# Mutating a helical minibinder against NapF

A phenylalanine set among cysteines was the most distinctive residue of this site on NapF, a ferredoxin-type protein from Alphaproteobacteria. Around it lay proline-rich loops and several glutamates.

Target sequence: MTTQHSRRNFLRGQLSRPEAPLMRPPGAQARFSQLCTGCGDCLRACPEAILIRQPDAPEPALPLVDFSQGACTFCGACAEACETGALRPEAVPDWPWTATITDTCLSLVGISCRACEDACEPRAIRFRLMTGGRAAPTLDPAQCTGCGECAITCPAGAVSFEQRESLTEAVR

Starting binder, 69 residues: QRRVRRKIRRASSPKKTIKIALDYLKDDKKRYRKFKKYAKKVRRDLKSMSSRRYRNLYAKYQVNRFLRQ

All structures and binding effects here were predicted, not measured, and may be mistaken.

The starting binder met the target mainly through two helices. Helix 1 brought Arg5, Arg9 and Arg10 to the target's Glu48, Glu149 and Glu121. Helix 4, running through binder positions 52 to 68, lay across the target's Phe74 and Pro93. Each trial was built on the best design up to that point, the current lead, and compared with it.

## Trial 1: Position 9

It was alanine in place of the binder's Arg9 that was evaluated, and the result was predicted to bind more tightly than the starting design. In helix 1, the arginine had rested against the target's Ala71, Cys72, Thr73 and Cys147 and formed a salt bridge with Glu149. The small alanine reached only Thr73. Elsewhere, binder Arg5 gained a contact with that threonine, and binder Arg68 lost one with the target's Ala77.

The contacts did not explain the gain, although alanine's general preference for helices may have contributed. The Ala9 design became the current lead.

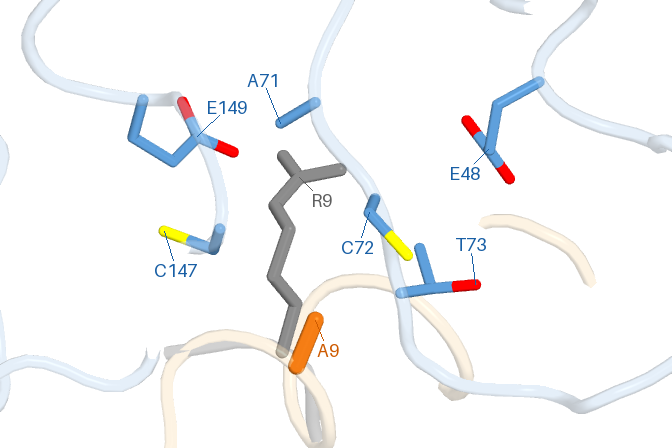
Alanine in place of Arg9, with the old side chain in gray, the new one in orange, and target residues Glu48, Ala71, Cys72, Thr73, Cys147 and Glu149 in blue. In every panel, a dashed line is a polar contact in that particular model; the description keeps to bonds found in a majority of the models.

## Trial 2: Positions 10 and 64

The binder was modified through lysine in place of Arg10 and phenylalanine in place of Asn64, and its predicted affinity fell sharply. In the current lead, Arg10 lay against the target's Glu121 and paired with Glu149. Lysine kept the first contact but not the salt bridge. In helix 4, Asn64 had hydrogen-bonded to the backbone of target Thr73 and touched Cys75. Phenylalanine covered Thr73, Phe74 and Cys75 but could not make that bond. Binder Tyr61 also lost contact with Cys75 and gained a hydrogen bond to the backbone of target Pro89.

The added nonpolar contact apparently did not repay the lost polar interactions, though either mutation could have been responsible. Neither was kept.

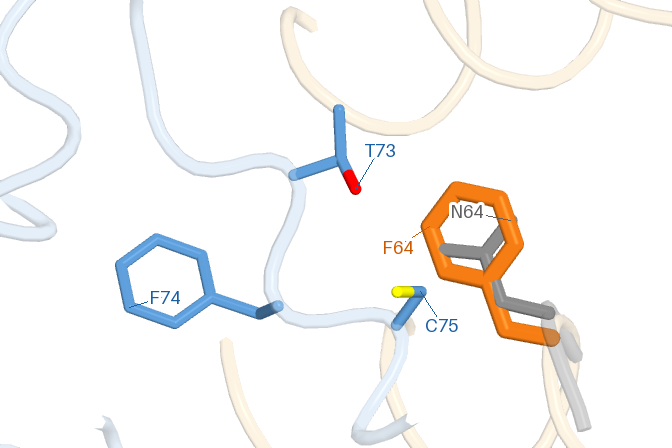
Phenylalanine in place of Asn64, beside target residues Thr73, Phe74 and Cys75.

## Trial 3: Position 5

For tryptophan in place of the binder's Arg5, the model expected binding to hold about level. Both side chains lay against the target's Pro47 and Thr73, but only arginine formed a salt bridge with Glu48. Binder Arg10 picked up contact with target Glu149, and Arg68 with Cys75 and Ala77, while Tyr61 lost a hydrogen bond to Glu80.

This helix 1 position seemed able to do without its salt bridge, perhaps because a broad ring suited the proline surface or because the other shifts compensated. The current lead kept Arg5.

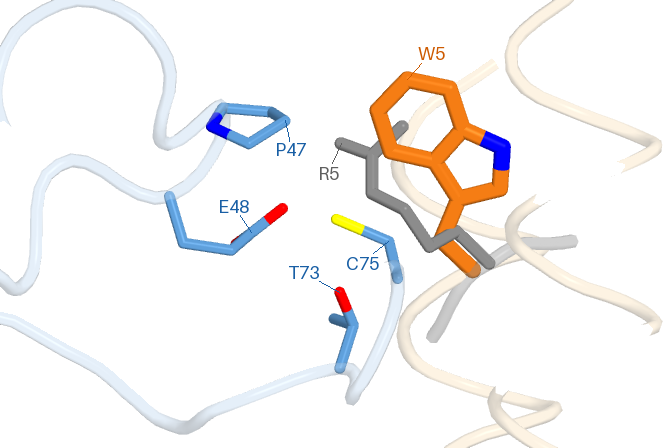
Tryptophan in place of Arg5, with target residues Pro47, Glu48, Thr73 and Cys75.

## Trial 4: Positions 52 and 57

Lysine in place of Arg52 and methionine in place of Leu57 were evaluated together, giving a much looser predicted binder than the current lead. Both sat in helix 4. Arg52 had leaned on the target's Gln143, whereas lysine found no lasting partner. Methionine kept the leucine's contacts with target Phe74, Pro93 and Thr145 and added Trp95.

Both swaps looked conservative. However, lysine lacks arginine's flat guanidinium group, and methionine is more flexible than leucine and costlier to hold still. Either difference might have mattered, and the pair was discarded.

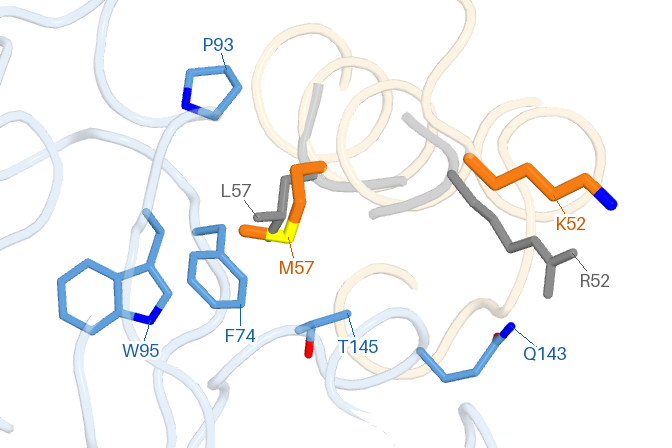
Methionine in place of Leu57 and lysine in place of Arg52, with target residues Phe74, Pro93, Trp95, Gln143 and Thr145.

## Trial 5: Positions 6 and 52

It was through glutamine in place of Arg6 and glutamate in place of Arg52 that the binder was next modified, and its computed affinity fell. In the current lead, Arg6 of helix 1 formed a salt bridge with the target's Glu48, which the neutral glutamine only grazed. Glutamate at position 52 gave up the contact with target Gln143.

Together the mutations made the binder less positive, plausibly a poor match for a site bordered by glutamates. Their separate costs remained unknown, and both arginines stayed.

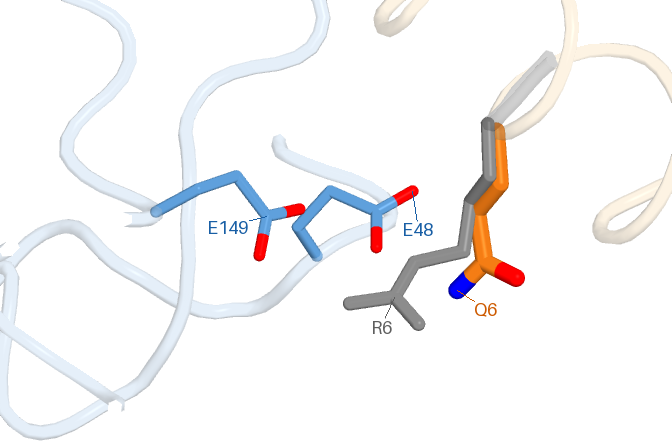
Glutamine in place of Arg6, with target residues Glu48 and Glu149.

## Trial 6: Positions 11, 54 and 57

For isoleucine in place of Ala11, glutamine in place of Tyr54 and phenylalanine in place of Leu57, the model expected binding to drop steeply. The variant could not be placed reliably on the target, so only the old contacts offered clues.

Ala11, in the loop after helix 1, had brushed the target's Pro122. Tyr54 had lain against target Pro93 and Asp94, and Leu57 among Phe74, Pro93 and Thr145. Glutamine may have removed a useful ring from the proline, or phenylalanine may have crowded the space that leucine filled. None of the three was carried forward.

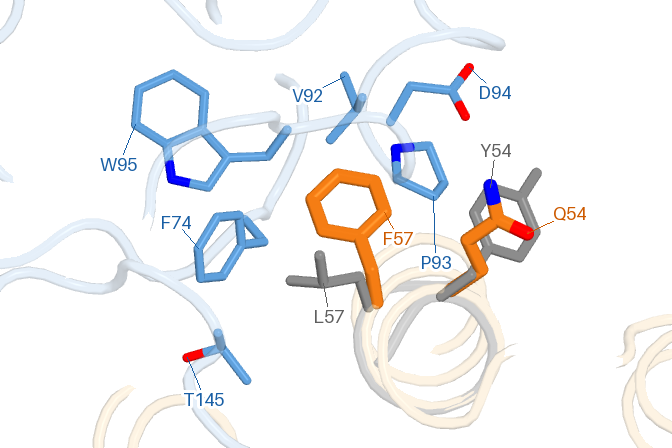
Phenylalanine in place of Leu57 and glutamine in place of Tyr54, overlaid on the earlier design's pose, with target residues Phe74, Val92, Pro93, Asp94, Trp95 and Thr145.

## Trial 7: Positions 58, 61 and 64

Under evaluation were leucine in place of Tyr58, valine in place of Tyr61 and leucine in place of Asn64, and the resulting binder was predicted to be far looser than the current lead. No dependable bound arrangement emerged.

All three lay along one face of helix 4. Tyr58 had touched the target's Pro93. Tyr61 had spanned target Cys75, Gly76, Pro89, Val92 and Pro93 while hydrogen-bonding to Glu80, and Asn64 had bonded to the Thr73 backbone. The aliphatic replacements offered neither rings nor side-chain hydrogen bonds, suggesting that hydrophobicity alone did not satisfy this surface. The current lead was unchanged.

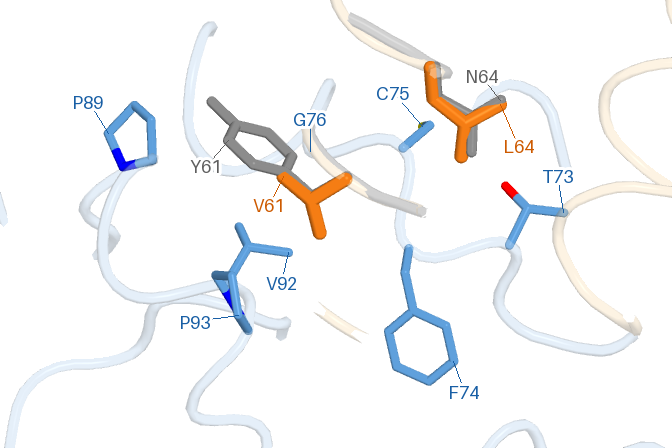
Valine in place of Tyr61 and leucine in place of Asn64, superimposed on the earlier design's pose, with target residues Thr73, Phe74, Cys75, Gly76, Pro89, Val92 and Pro93.

## Trial 8: Positions 6, 12 and 53

The binder was altered through lysine in place of Arg6, alanine in place of Ser12 and phenylalanine in place of Arg53, and its predicted affinity fell a long way. Its position on the target became uncertain.

Arg6 had paired with the target's Glu48, and Ser12 had rested on Pro122. Arg53, in helix 4, had hydrogen-bonded to the backbone of target Trp95, Trp97, Cys144 and Thr145, despite the like charge of target Arg164 nearby. Phenylalanine cannot donate such bonds, which made it the likeliest cause, though it was not tested alone. The variant was set aside.

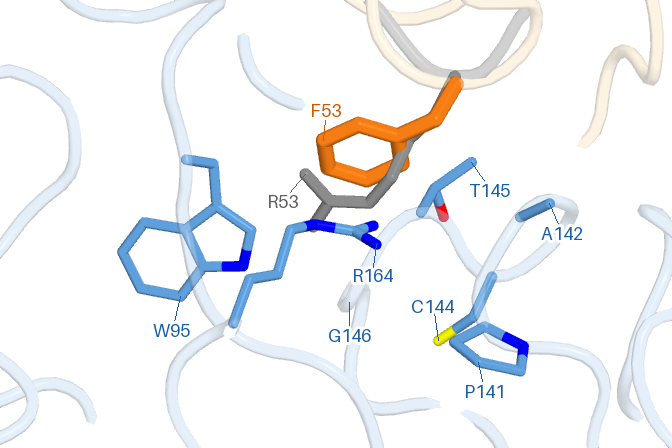
Phenylalanine in place of Arg53, with target residues Trp95, Pro141, Ala142, Cys144, Thr145, Gly146 and Arg164.

## Trial 9: Positions 9, 64 and 65

For arginine in place of Ala9, glutamine in place of Asn64 and lysine in place of Arg65, the model expected binding to rise. The restored Arg9 regained the target's Ala71, Cys72 and Cys147 and the salt bridge with Glu149. Gln64 kept the backbone bond to target Thr73 and the contact with Cys75, and also bonded to the threonine's side chain. Lys65, like the arginine before it, only skimmed target Glu80. Binder Arg68 recovered its contact with Ala77, and Arg5 left Thr73.

Because removing Arg9 had helped in trial 1, its return could not simply be credited. Glutamine's longer reach was a plausible contributor, but was not isolated. All three mutations entered the current lead.

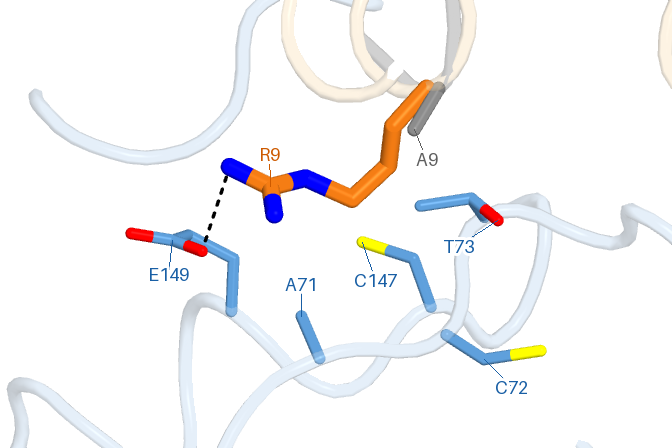
Arginine in place of Ala9, with target residues Ala71, Cys72, Thr73, Cys147 and Glu149.

## Trial 10: Position 61

It was lysine in place of the binder's Tyr61 that was evaluated, and the predicted binding was far weaker than that of the current lead. The variant had no trustworthy placement. The tyrosine had covered the target's Cys75, Gly76, Pro89 and Val92 and hydrogen-bonded to Glu80.

Lysine could in principle have paired with that glutamate, but its thin, charged side chain was probably a poor cover for the largely nonpolar patch. This single mutation showed that the prediction depended on position 61, and Tyr61 was retained.

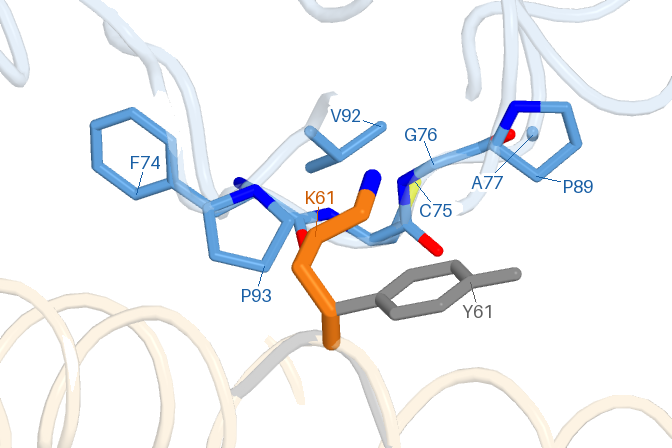
Lysine in place of Tyr61, laid over the earlier design's pose, with target residues Phe74, Cys75, Gly76, Ala77, Pro89, Val92 and Pro93.

## Trial 11: Positions 53, 56 and 64

Helix 4 was modified through lysine in place of Arg53, glutamate in place of Asn56 and leucine in place of Gln64, and computed affinity dropped heavily. No reliable complex was obtained.

Lysine preserved the charge of Arg53, but probably could not reproduce its spread of bonds to the target backbone. Asn56 had been at the fringe of target Thr145, and leucine could not replace the hydrogen bonds from Gln64 to Thr73. Two polar attachments were thus disturbed at once, so neither could be singled out. The mutations were dropped.

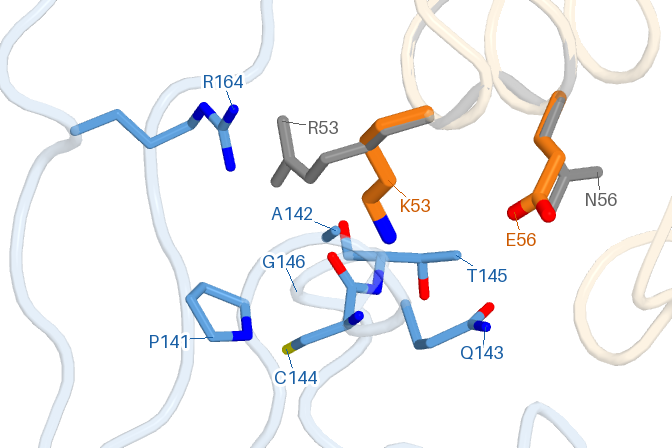
Lysine in place of Arg53 and glutamate in place of Asn56, overlaid on the earlier design's pose, with target residues Pro141 through Gly146 and Arg164.

## Trial 12: Position 61

For proline in place of the binder's Tyr61, the model expected binding to fall greatly. The bound geometry was again unresolved. Proline lacked the reach to cover the target's Cys75, Gly76, Pro89 and Val92 or any hydroxyl for Glu80, and it may also have bent helix 4.

Valine, lysine and proline shared the absence of an aromatic ring and a hydroxyl, so the simplest inference was that this patch favored tyrosine's shape and chemistry. Tyr61 stayed.

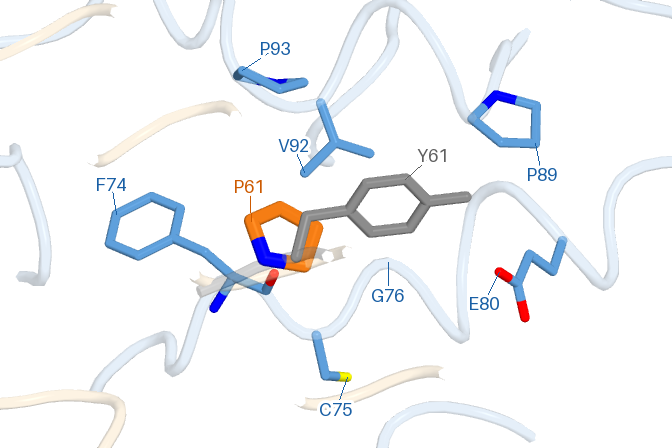
Proline in place of Tyr61, superimposed on the earlier design's pose, with target residues Phe74, Cys75, Gly76, Glu80, Pro89, Val92 and Pro93.

## Trial 13: Positions 9, 52 and 64

Lysine in place of Arg9, alanine in place of Arg52 and tyrosine in place of Gln64 were evaluated, and the result was a far looser predicted binder than the current lead. Its contacts could not be assigned with confidence.

Arg9 had bridged to the target's Glu149, Arg52 had hydrogen-bonded to Gln143, and Gln64 to Thr73. Position 9 had tolerated alanine, so suspicion fell more on the other two. Alanine was probably too short for Gln143, and tyrosine poorly shaped for the bonds to Thr73. None was adopted.

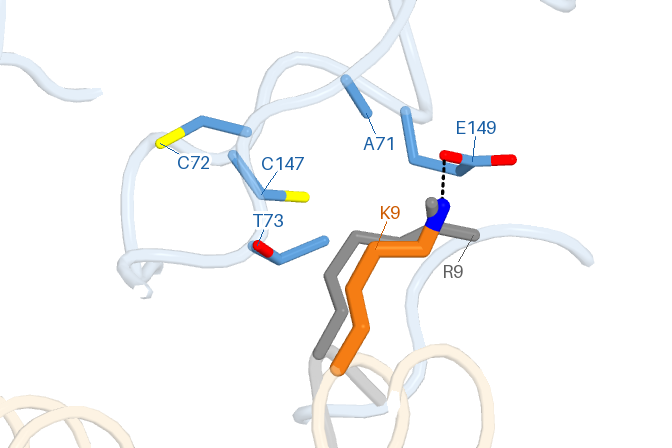
Lysine in place of Arg9, with target residues Ala71, Cys72, Thr73, Cys147 and Glu149.

## Trial 14: Positions 38 and 66

It was through arginine in place of Tyr38 and leucine in place of Phe66 that the binder was modified, and its predicted affinity rose. Neither position, in helices 3 and 4 respectively, made persistent contact with the target before or after. The only interface difference was that binder Arg68 lost touch with target Ala77.

The contacts therefore gave no explanation. Both new residues favor helices, so an effect on the binder's own fold was possible. The pair joined the current lead.

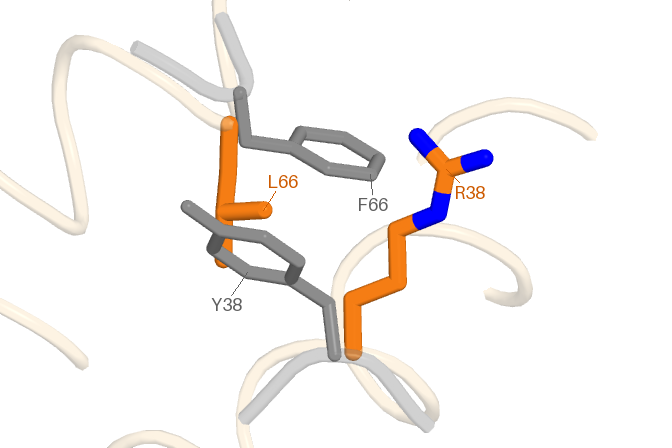
Arginine in place of Tyr38 and leucine in place of Phe66, with no target residue near enough to be drawn.

## Trial 15: Position 60

For tyrosine in place of the binder's Lys60, the model expected binding to weaken severely. The variant lacked a credible placement. In helix 4, the lysine had lain against the target's Phe74.

An aromatic partner for phenylalanine might seem natural, but lysine can drape its flexible chain over a ring while keeping its charge in water. The stiffer tyrosine may not have fitted, or the charge itself may have mattered. Lys60 was retained.

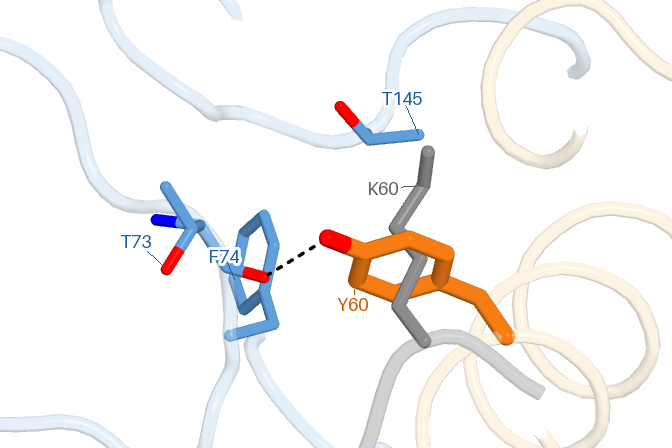
Tyrosine in place of Lys60, with target residues Thr73, Phe74 and Thr145.

## The final design

The best design overall came from trial 14. It was predicted to bind far better than the start, with a confidently modelled interface. It differed by Arg38, Gln64, Lys65 and Leu66, position 9 having returned to arginine.

Final binder: QRRVRRKIRRASSPKKTIKIALDYLKDDKKRYRKFKKRAKKVRRDLKSMSSRRYRNLYAKYQVQKLLRQ

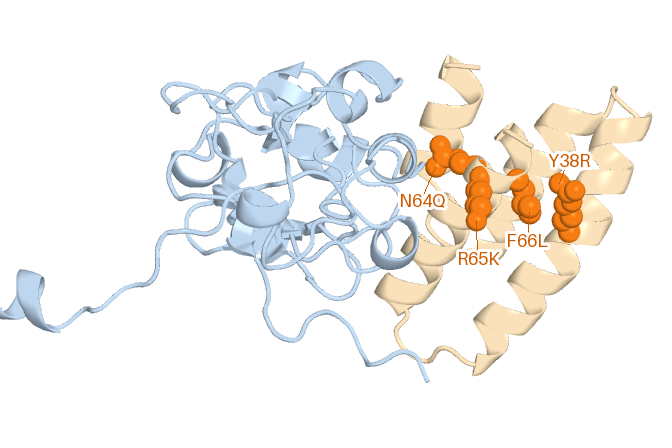
The whole final complex, with the target in pale blue, the binder in pale orange, and side chains differing from the start as orange spheres.

## What the target wanted

The predictions favored an interface carried by helix 4. The clearest evidence, from single mutations, supported tyrosine at binder position 61, over the target's Cys75, Gly76, Pro89 and Val92, and lysine at position 60, against Phe74. Combined mutations pointed less firmly to arginine at 53 for the target's backbone, arginine at 52 for Gln143, and glutamine or asparagine at 64 for Thr73. They also supported keeping Leu57, Tyr54 and Tyr58 around target Pro93.

Helix 1 supplied arginines to the target's glutamates but was more forgiving, accepting tryptophan at position 5 and alanine at 9. Binder Arg68 kept a salt bridge with target Glu80 in the final design, but was never varied.

The predictions argued against lysine or proline at 61, tyrosine at 60 and, more tentatively, nonpolar or aromatic residues at 64. They also cautioned against assuming that lysine could stand in for an interface arginine, or that extra contacts would raise predicted affinity.